# A nanobody against a DUF2294 family protein

The target was a DUF2294 family protein from Thermoleophilia, possibly a single domain of it: MQGADVPLEGPDLTEAISAAMIALYARVYDHDRTSAITYINEDVVVCILKDILTSEETRLVAEGLHGAVIDKRVAFQTETEDEFTAAIERLTQRRVVAFMSANQTSPGIASELFFLEPRDPAEPAVSALVDV

The starting binder was a 120-residue nanobody: QVQLQESGGGLVQPGGSLRLSCAASGSISSFDSMGWYRQTPGNQRELVATITSTGYPLYADSLKGRFTISRENAENTVYLQMNSLKPEDTAIYYCKYARRLPTGRRESYWGQGTQVTVSS

A model of the two together, with the target as the first chain:
Amino acid sequence: MQGADVPLEGPDLTEAISAAMIALYARVYDHDRTSAITYINEDVVVCILKDILTSEETRLVAEGLHGAVIDKRVAFQTETEDEFTAAIERLTQRRVVAFMSANQTSPGIASELFFLEPRDPAEPAVSALVDV
Amino acid sequence: QVQLQESGGGLVQPGGSLRLSCAASGSISSFDSMGWYRQTPGNQRELVATITSTGYPLYADSLKGRFTISRENAENTVYLQMNSLKPEDTAIYYCKYARRLPTGRRESYWGQGTQVTVSS
Repeated sequence: MQGADVPLEGPDLTEAISAAMIALYARVYDHDRTSAITYINEDVVVCILKDILTSEETRLVAEGLHGAVIDKRVAFQTETEDEFTAAIERLTQRRVVAFMSANQTSPGIASELFFLEPRDPAEPAVSALVDV
Repeated sequence: QVQLQESGGGLVQPGGSLRLSCAASGSISSFDSMGWYRQTPGNQRELVATITSTGYPLYADSLKGRFTISRENAENTVYLQMNSLKPEDTAIYYCKYARRLPTGRRESYWGQGTQVTVSS
């Protein structure tokens, strides 16, 4: 059977992606109250994370330093880009061709967007079409 | 291929200081960021500090301003000045070099690590 390891799909896949993103956020930011939900449509994966700010970041936001918090979050997301994209590639078994992050400080919400390599139009399965 | 040479680790008493260095050589064009991670037994590597090609420094929050990263552009070398060292800073410190390929894909290389031990 081709692909005996069929990739996760549907709710199982989105739940696995959410769990992976939560684990990455907890390790990177030392903050474990973050929750996540994942949406997949065709070649696009969107993970929305909530309750993302640490106590220190919440204090900085209260002092009006929104830009500094956003800049640091973007820098962390860029620094760990390969871990984020590797997790998505492993779970979807598809290549990530673009990764984008956005952050909001009030409320503390982030998005992690992954663009997957488009699937080719259906190609005949080699084993099913070979006439030898 | 990128080669990384780390130095500056060792044994130090609590409250002391160390300066780590890492020099990059090989295929080092398209530099994106360079810096330090650390690892204790049974745990994953965690970020300590990195610095980007534009000079933006990024620090793990747990450091509370005790560490400073800097870069010597002419020698492709980064330094980590570690002050007010605590026993919990004991770890193997790994240099990381990241470059960005023309495709946009980010590619990372790791040094062999240098031991830092903080104990009385």

The site was a largely helical surface where the target's A75 and F76 lay between K72 and the acidic residues E79, E81 and D82. The nanobody met it with its three CDR loops and some framework residues. All structures and binding effects described here were computed, not measured.

Each design carried one substitution in the binder and was compared with the template, the best design up to that point. Numbering is sequential along each chain, not by an antibody scheme.

## 1. R100K

R100, in CDR3, formed a salt bridge with target E81. With R100K, the binder was predicted to be looser than the template. No reliable pose emerged. Lysine kept the charge, so arginine's longer reach or broader hydrogen-bonding group may have mattered.

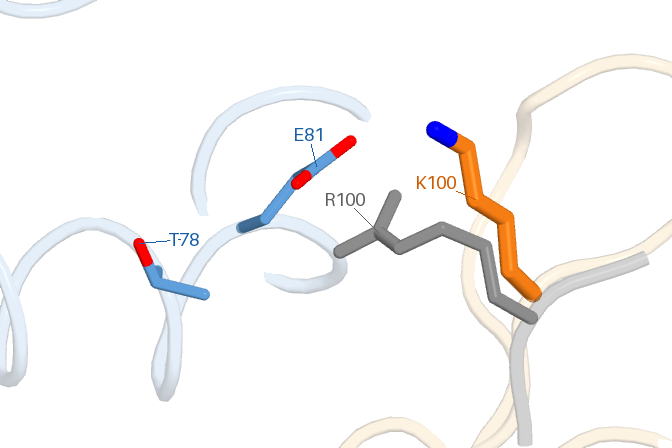
R100K near target T78 and E81, with the old side chain gray, the new one orange and target residues blue. Only one of the repeated predictions is pictured each time, with dashes for its possible hydrogen bonds; the description keeps to bonds found in a majority of the models.

## 2. T50W

T50, in CDR2, packed against target E79. T50W severely undermined the modelled interaction. The binder could not be placed with confidence, probably because the large indole did not fit beside the glutamate.

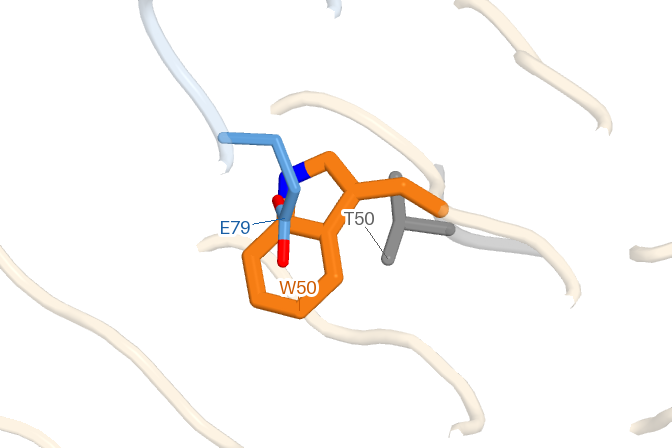
T50W laid onto the template's pose, with target E79.

## 3. A98F

A98, in CDR3, had no steady contact with the target. The predicted outcome of A98F was a large loss of binding. The complex had no dependable arrangement, suggesting that this template could not readily accommodate the ring.

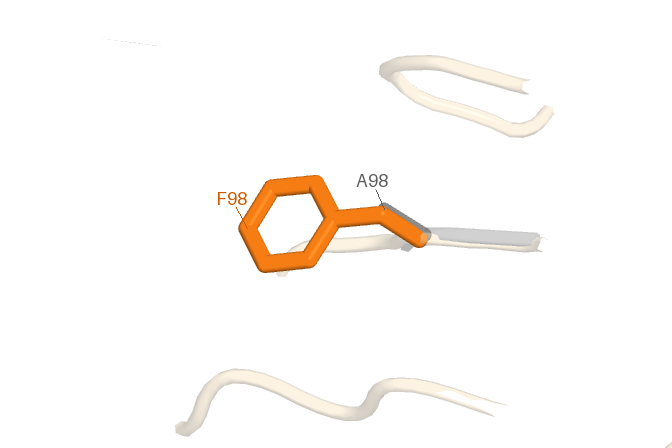
A98F laid onto the template's pose, with no target residue close enough to draw.

## 4. A98K

The same noncontacting alanine was changed to lysine. On this prediction, A98K would make binding much weaker. No convincing pose was found. A positive charge near acidic residues was evidently not enough, and crowding beside binder K96 and R100 may have counted against it.

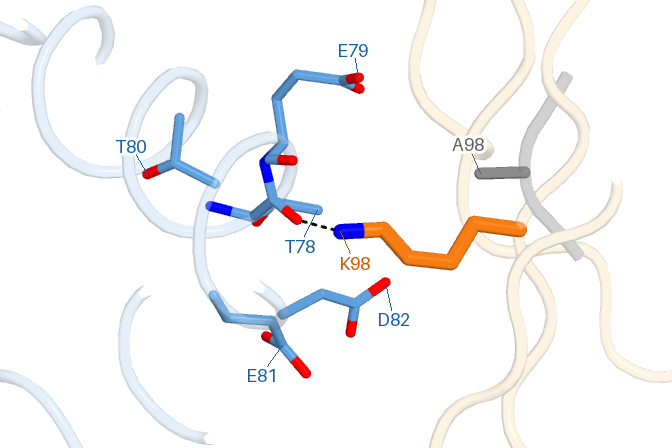
A98K with target T78, E79, T80, E81 and D82.

## 5. S108V

S108, in CDR3, hydrogen-bonded to target D82. The predicted binding outlook for S108V was neutral, and the template was kept. Valine packed against D82, while binder R106 gained a salt bridge to it. These contacts may have offset the lost hydrogen bond.

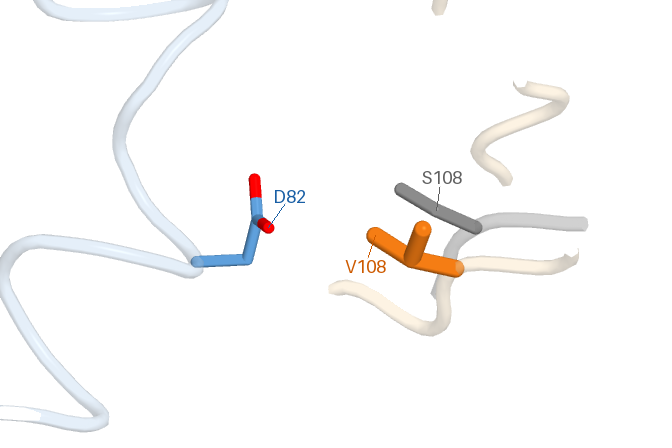
S108V with target D82.

## 6. S33A

S33, in CDR1, hydrogen-bonded to target E79. The S33A binder was expected to be far looser than the template. Its position on the target became uncertain. Alanine lacks only the hydroxyl, which suggests that E79 needed this polar partner when enclosed by the binder.

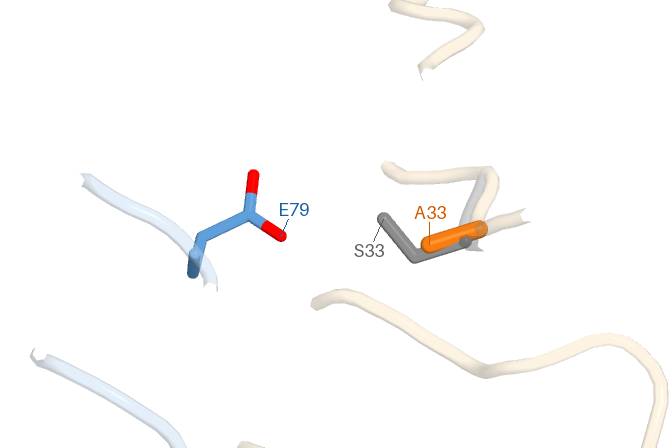
S33A laid onto the template's pose, with target E79.

## 7. T52I

T52, in CDR2, made no persistent contact with the target. T52I reinforced the modelled interaction, and this design became the template.

Isoleucine packed against target A75 and T78, while binder Y56 gained packing on target K72 and binder R106 a salt bridge to target D82. The added nonpolar contact with the helix probably outweighed two costs: binder K96 lost its hydrogen bond to the backbone of target E79, and binder D32 came near the like charge of target E81.

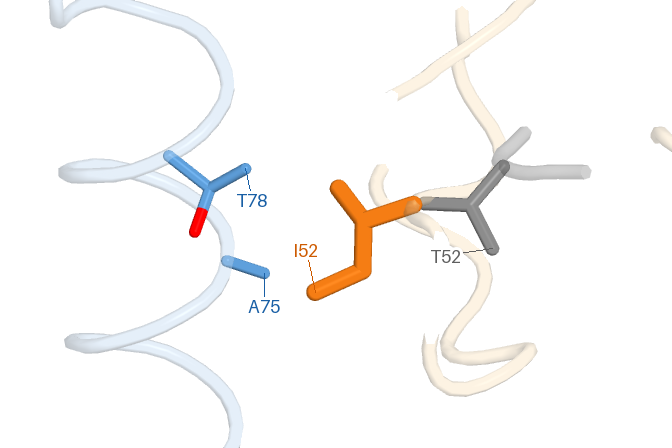
T52I with target A75 and T78.

## 8. L58Q

L58, in CDR2, rested on target A75 and F76. For predicted engagement of the target, L58Q was a heavy loss. No trustworthy pose remained. A polar amide was probably a poor cover for this hydrophobic patch.

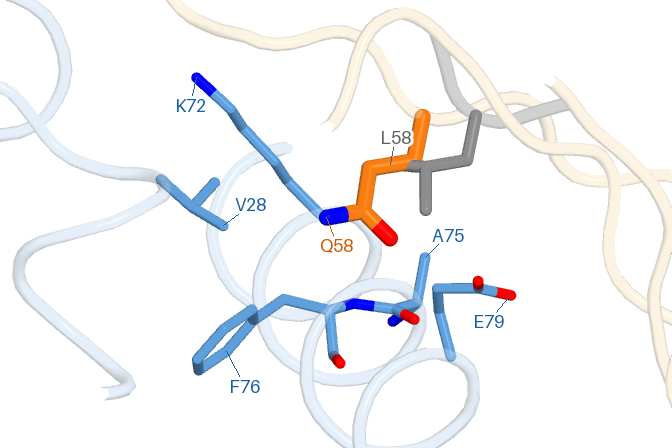
L58Q with target V28, K72, A75, F76 and E79.

## 9. R106L

R106, in CDR3, packed on target E79 and E81 and formed salt bridges with E79 and D82. By this prediction, R106L would leave binding about the same, so it was not carried forward.

Leucine packed on E81 and D82. Binder L47 gained packing on target V28 and E79, binder D61 made a backbone hydrogen bond with V28, and binder D32 no longer lay close to E81. Together these changes may have compensated for the salt bridges.

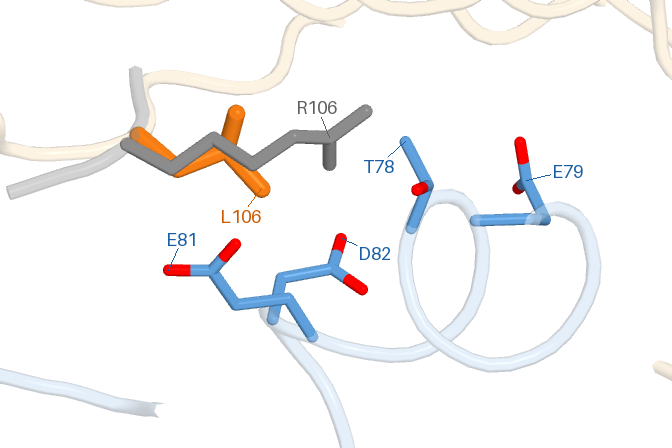
R106L with target T78, E79, E81 and D82.

## 10. T50V

In this template, T50 both packed on target E79 and hydrogen-bonded to it. The computed outlook for T50V was strongly negative. The model gave no well-defined complex. Valine is nearly the same shape as threonine, so the missing hydroxyl was the likely cause, a loss that tryptophan had shared.

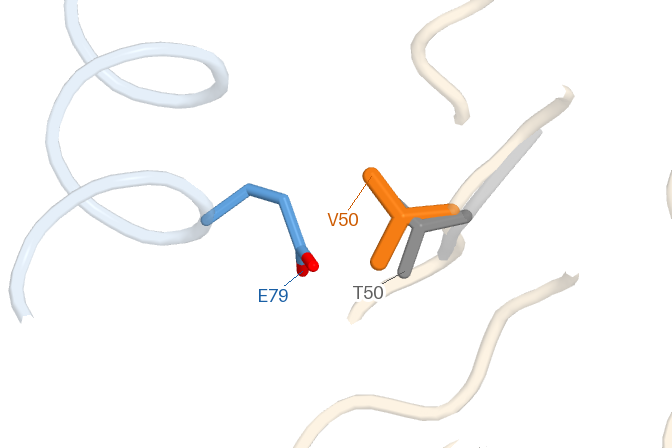
T50V laid onto the template's pose, with target E79.

## 11. S108D

S108 still hydrogen-bonded to target D82. With S108D, the binder was predicted to be much looser than the template. It lacked a credible pose. Since neutral valine had been tolerated, repulsion between the two aspartates was the likely explanation.

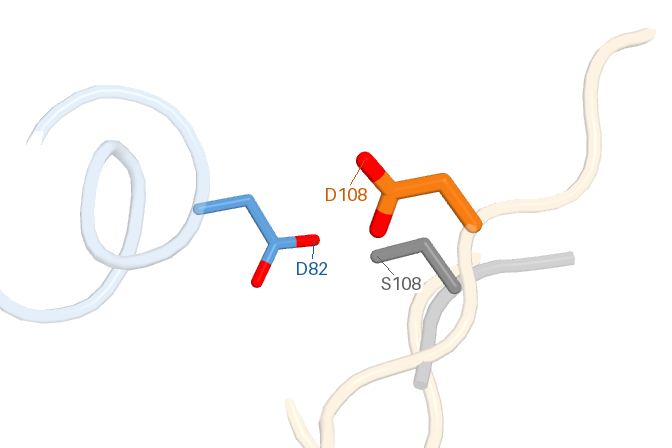
S108D with target D82.

## 12. R100Y

R100 retained its salt bridge with target E81. R100Y greatly weakened the modelled interaction. The binding geometry was unresolved. Tyrosine removed the charge as well as arginine's shape, which may explain a larger penalty than lysine had incurred in the earlier template.

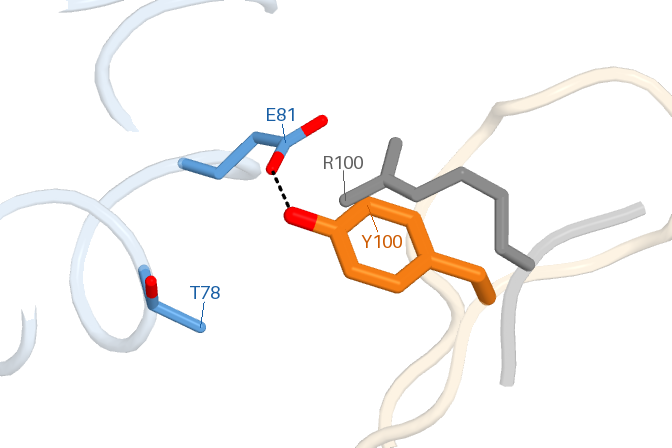
R100Y with target T78 and E81.

## 13. Y56W

Y56, in CDR2, lay against target D71, K72 and A75. Y56W brought no real change in predicted engagement, and tyrosine stayed. Tryptophan packed only on D71, but binder D61 gained contacts with target V28, Y29 and D30. The losses and gains apparently balanced.

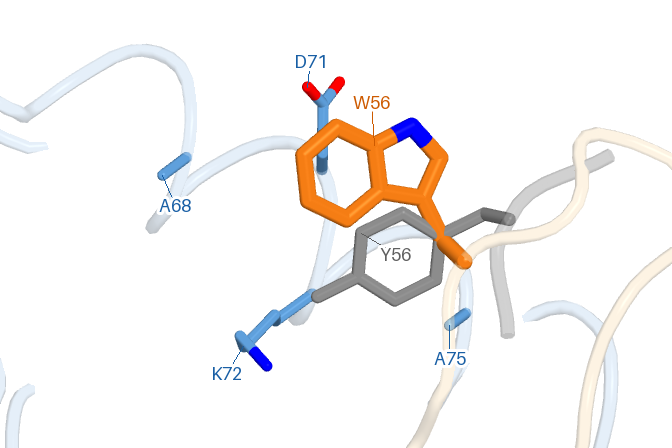
Y56W with target A68, D71, K72 and A75.

## 14. R106I

R106 touched target E79, E81 and D82 as before. According to the prediction, R106I would make binding far weaker. No pose could be assigned with confidence. Lost charge alone could not explain this, because leucine had been tolerated. Isoleucine's branch next to the backbone may have strained the loop or spoiled its packing.

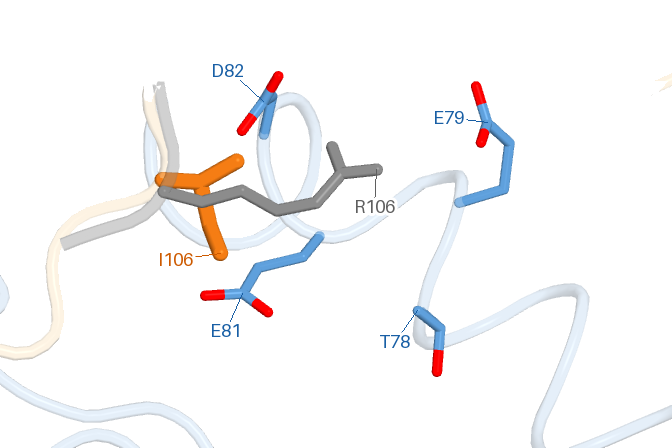
R106I laid onto the template's pose, with target T78, E79, E81 and D82.

## 15. L58D

L58 covered target A75 and F76. The modelled binding outlook for L58D was very poor. The binder found no settled placement. Like glutamine, aspartate probably mismatched the nonpolar patch, and it also brought a negative charge near target E79.

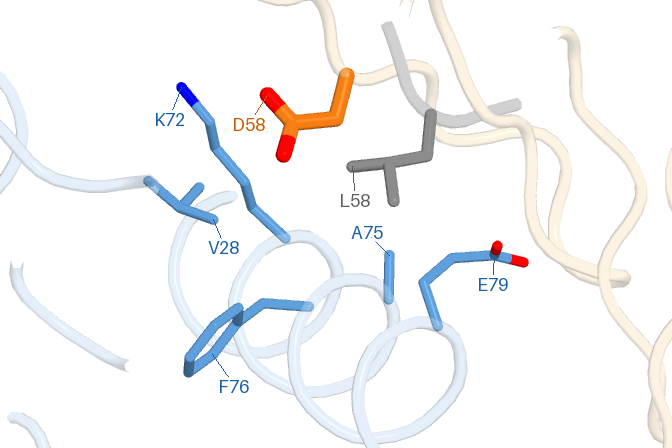
L58D with target V28, K72, A75, F76 and E79.

## 16. Y59Q

Y59, in CDR2, only grazed target F76. The Y59Q binder was predicted to be on par with the template, which was retained. Glutamine made no lasting contact with the target, suggesting that this side chain contributed little to the interface.

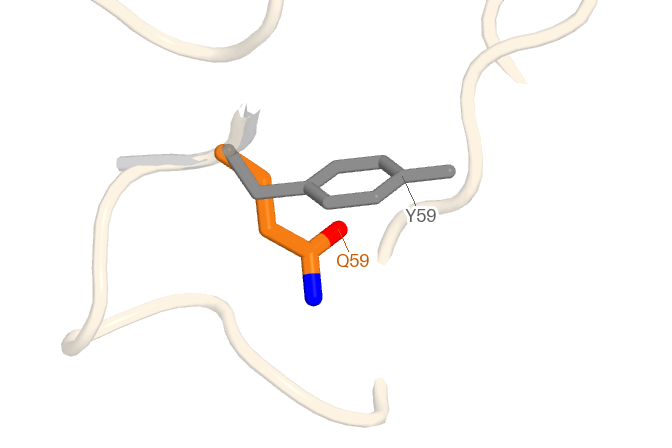
Y59Q, with no target residue close enough to draw.

## 17. A98F

A98 still had no steady target contact in the template carrying T52I. Here A98F strengthened the modelled interaction, and the design became the template.

The pose shifted, and phenylalanine packed against target E81 and D82. Binder S33 and L47 gained packing on target E79, and binder Y56 hydrogen-bonded to the backbone of target A68. Binder R106 lost its salt bridge to E79, but like-charge approaches between binder D32 and target E81, and between binder R105 and target R95, disappeared.

Only T52I distinguished this design from design 3. The isoleucine may have steadied the binder enough for it to shift and make use of the ring.

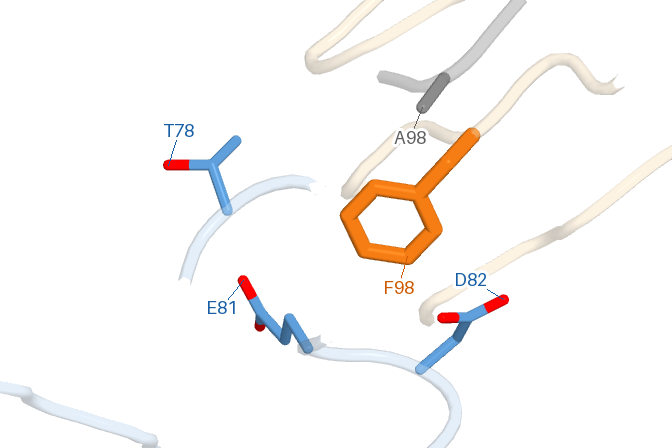
A98F with target T78, E81 and D82.

## 18. K96R

K96, in CDR3, formed salt bridges with target E79 and D82 and again hydrogen-bonded to the E79 backbone. The predicted result of K96R was a loss of binding, so lysine stayed. Arginine kept all these contacts, but binder Y56 lost its bond to target A68, and binder R106 its salt bridge to target E81. The bulkier group may have nudged the binder out of position.

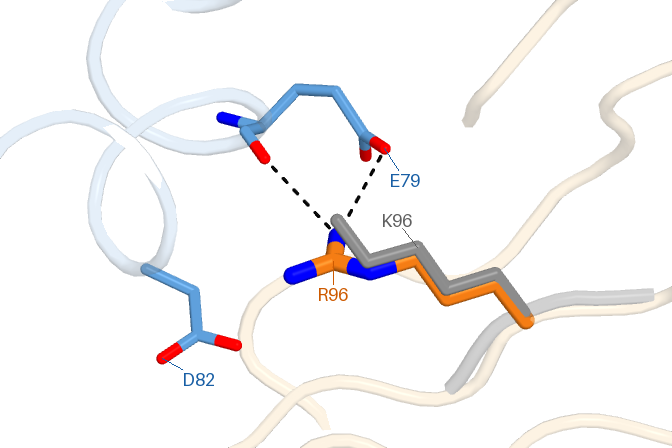
K96R with target E79 and D82.

## What the target wants from a binder

The best design, T52I + A98F, was predicted to bind far better than the starting nanobody, with moderate confidence in the modelled interface.

Its sequence was: QVQLQESGGGLVQPGGSLRLSCAASGSISSFDSMGWYRQTPGNQRELVATIISTGYPLYADSLKGRFTISRENAENTVYLQMNSLKPEDTAIYYCKYFRRLPTGRRESYWGQGTQVTVSS

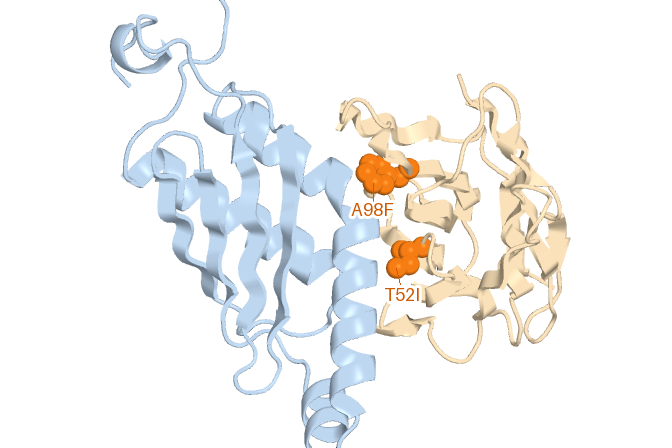
The final complex, with the target pale blue, the binder pale orange and the side chains that differ from the start as orange spheres.

The predictions favored a close-fitting polar pocket around target E79, with small hydroxyl side chains at binder positions 33 and 50 and lysine at 96. Binder Y37 also hydrogen-bonded to this glutamate, though it was never varied.

Along the neighbouring helical surface, they favored hydrophobic cover: binder I52 on target A75 and T78, and binder L58 on target A75 and F76. Either aromatic residue tested served at binder position 56, and position 59 accepted glutamine.

Against target E81 and D82, they favored arginine at binder position 100 and phenylalanine at 98, the latter only with I52 present. Before F98 was added, position 106 accepted arginine or leucine, and position 108 accepted serine or valine in the starting design.

The changes to avoid, on these predictions, were removing the hydroxyls around E79, putting polar side chains at binder position 58, placing an acid opposite D82, and using isoleucine at 106. Positive charge alone did not satisfy this acidic site: lysine at 98 and both exchanges between lysine and arginine lowered predicted binding.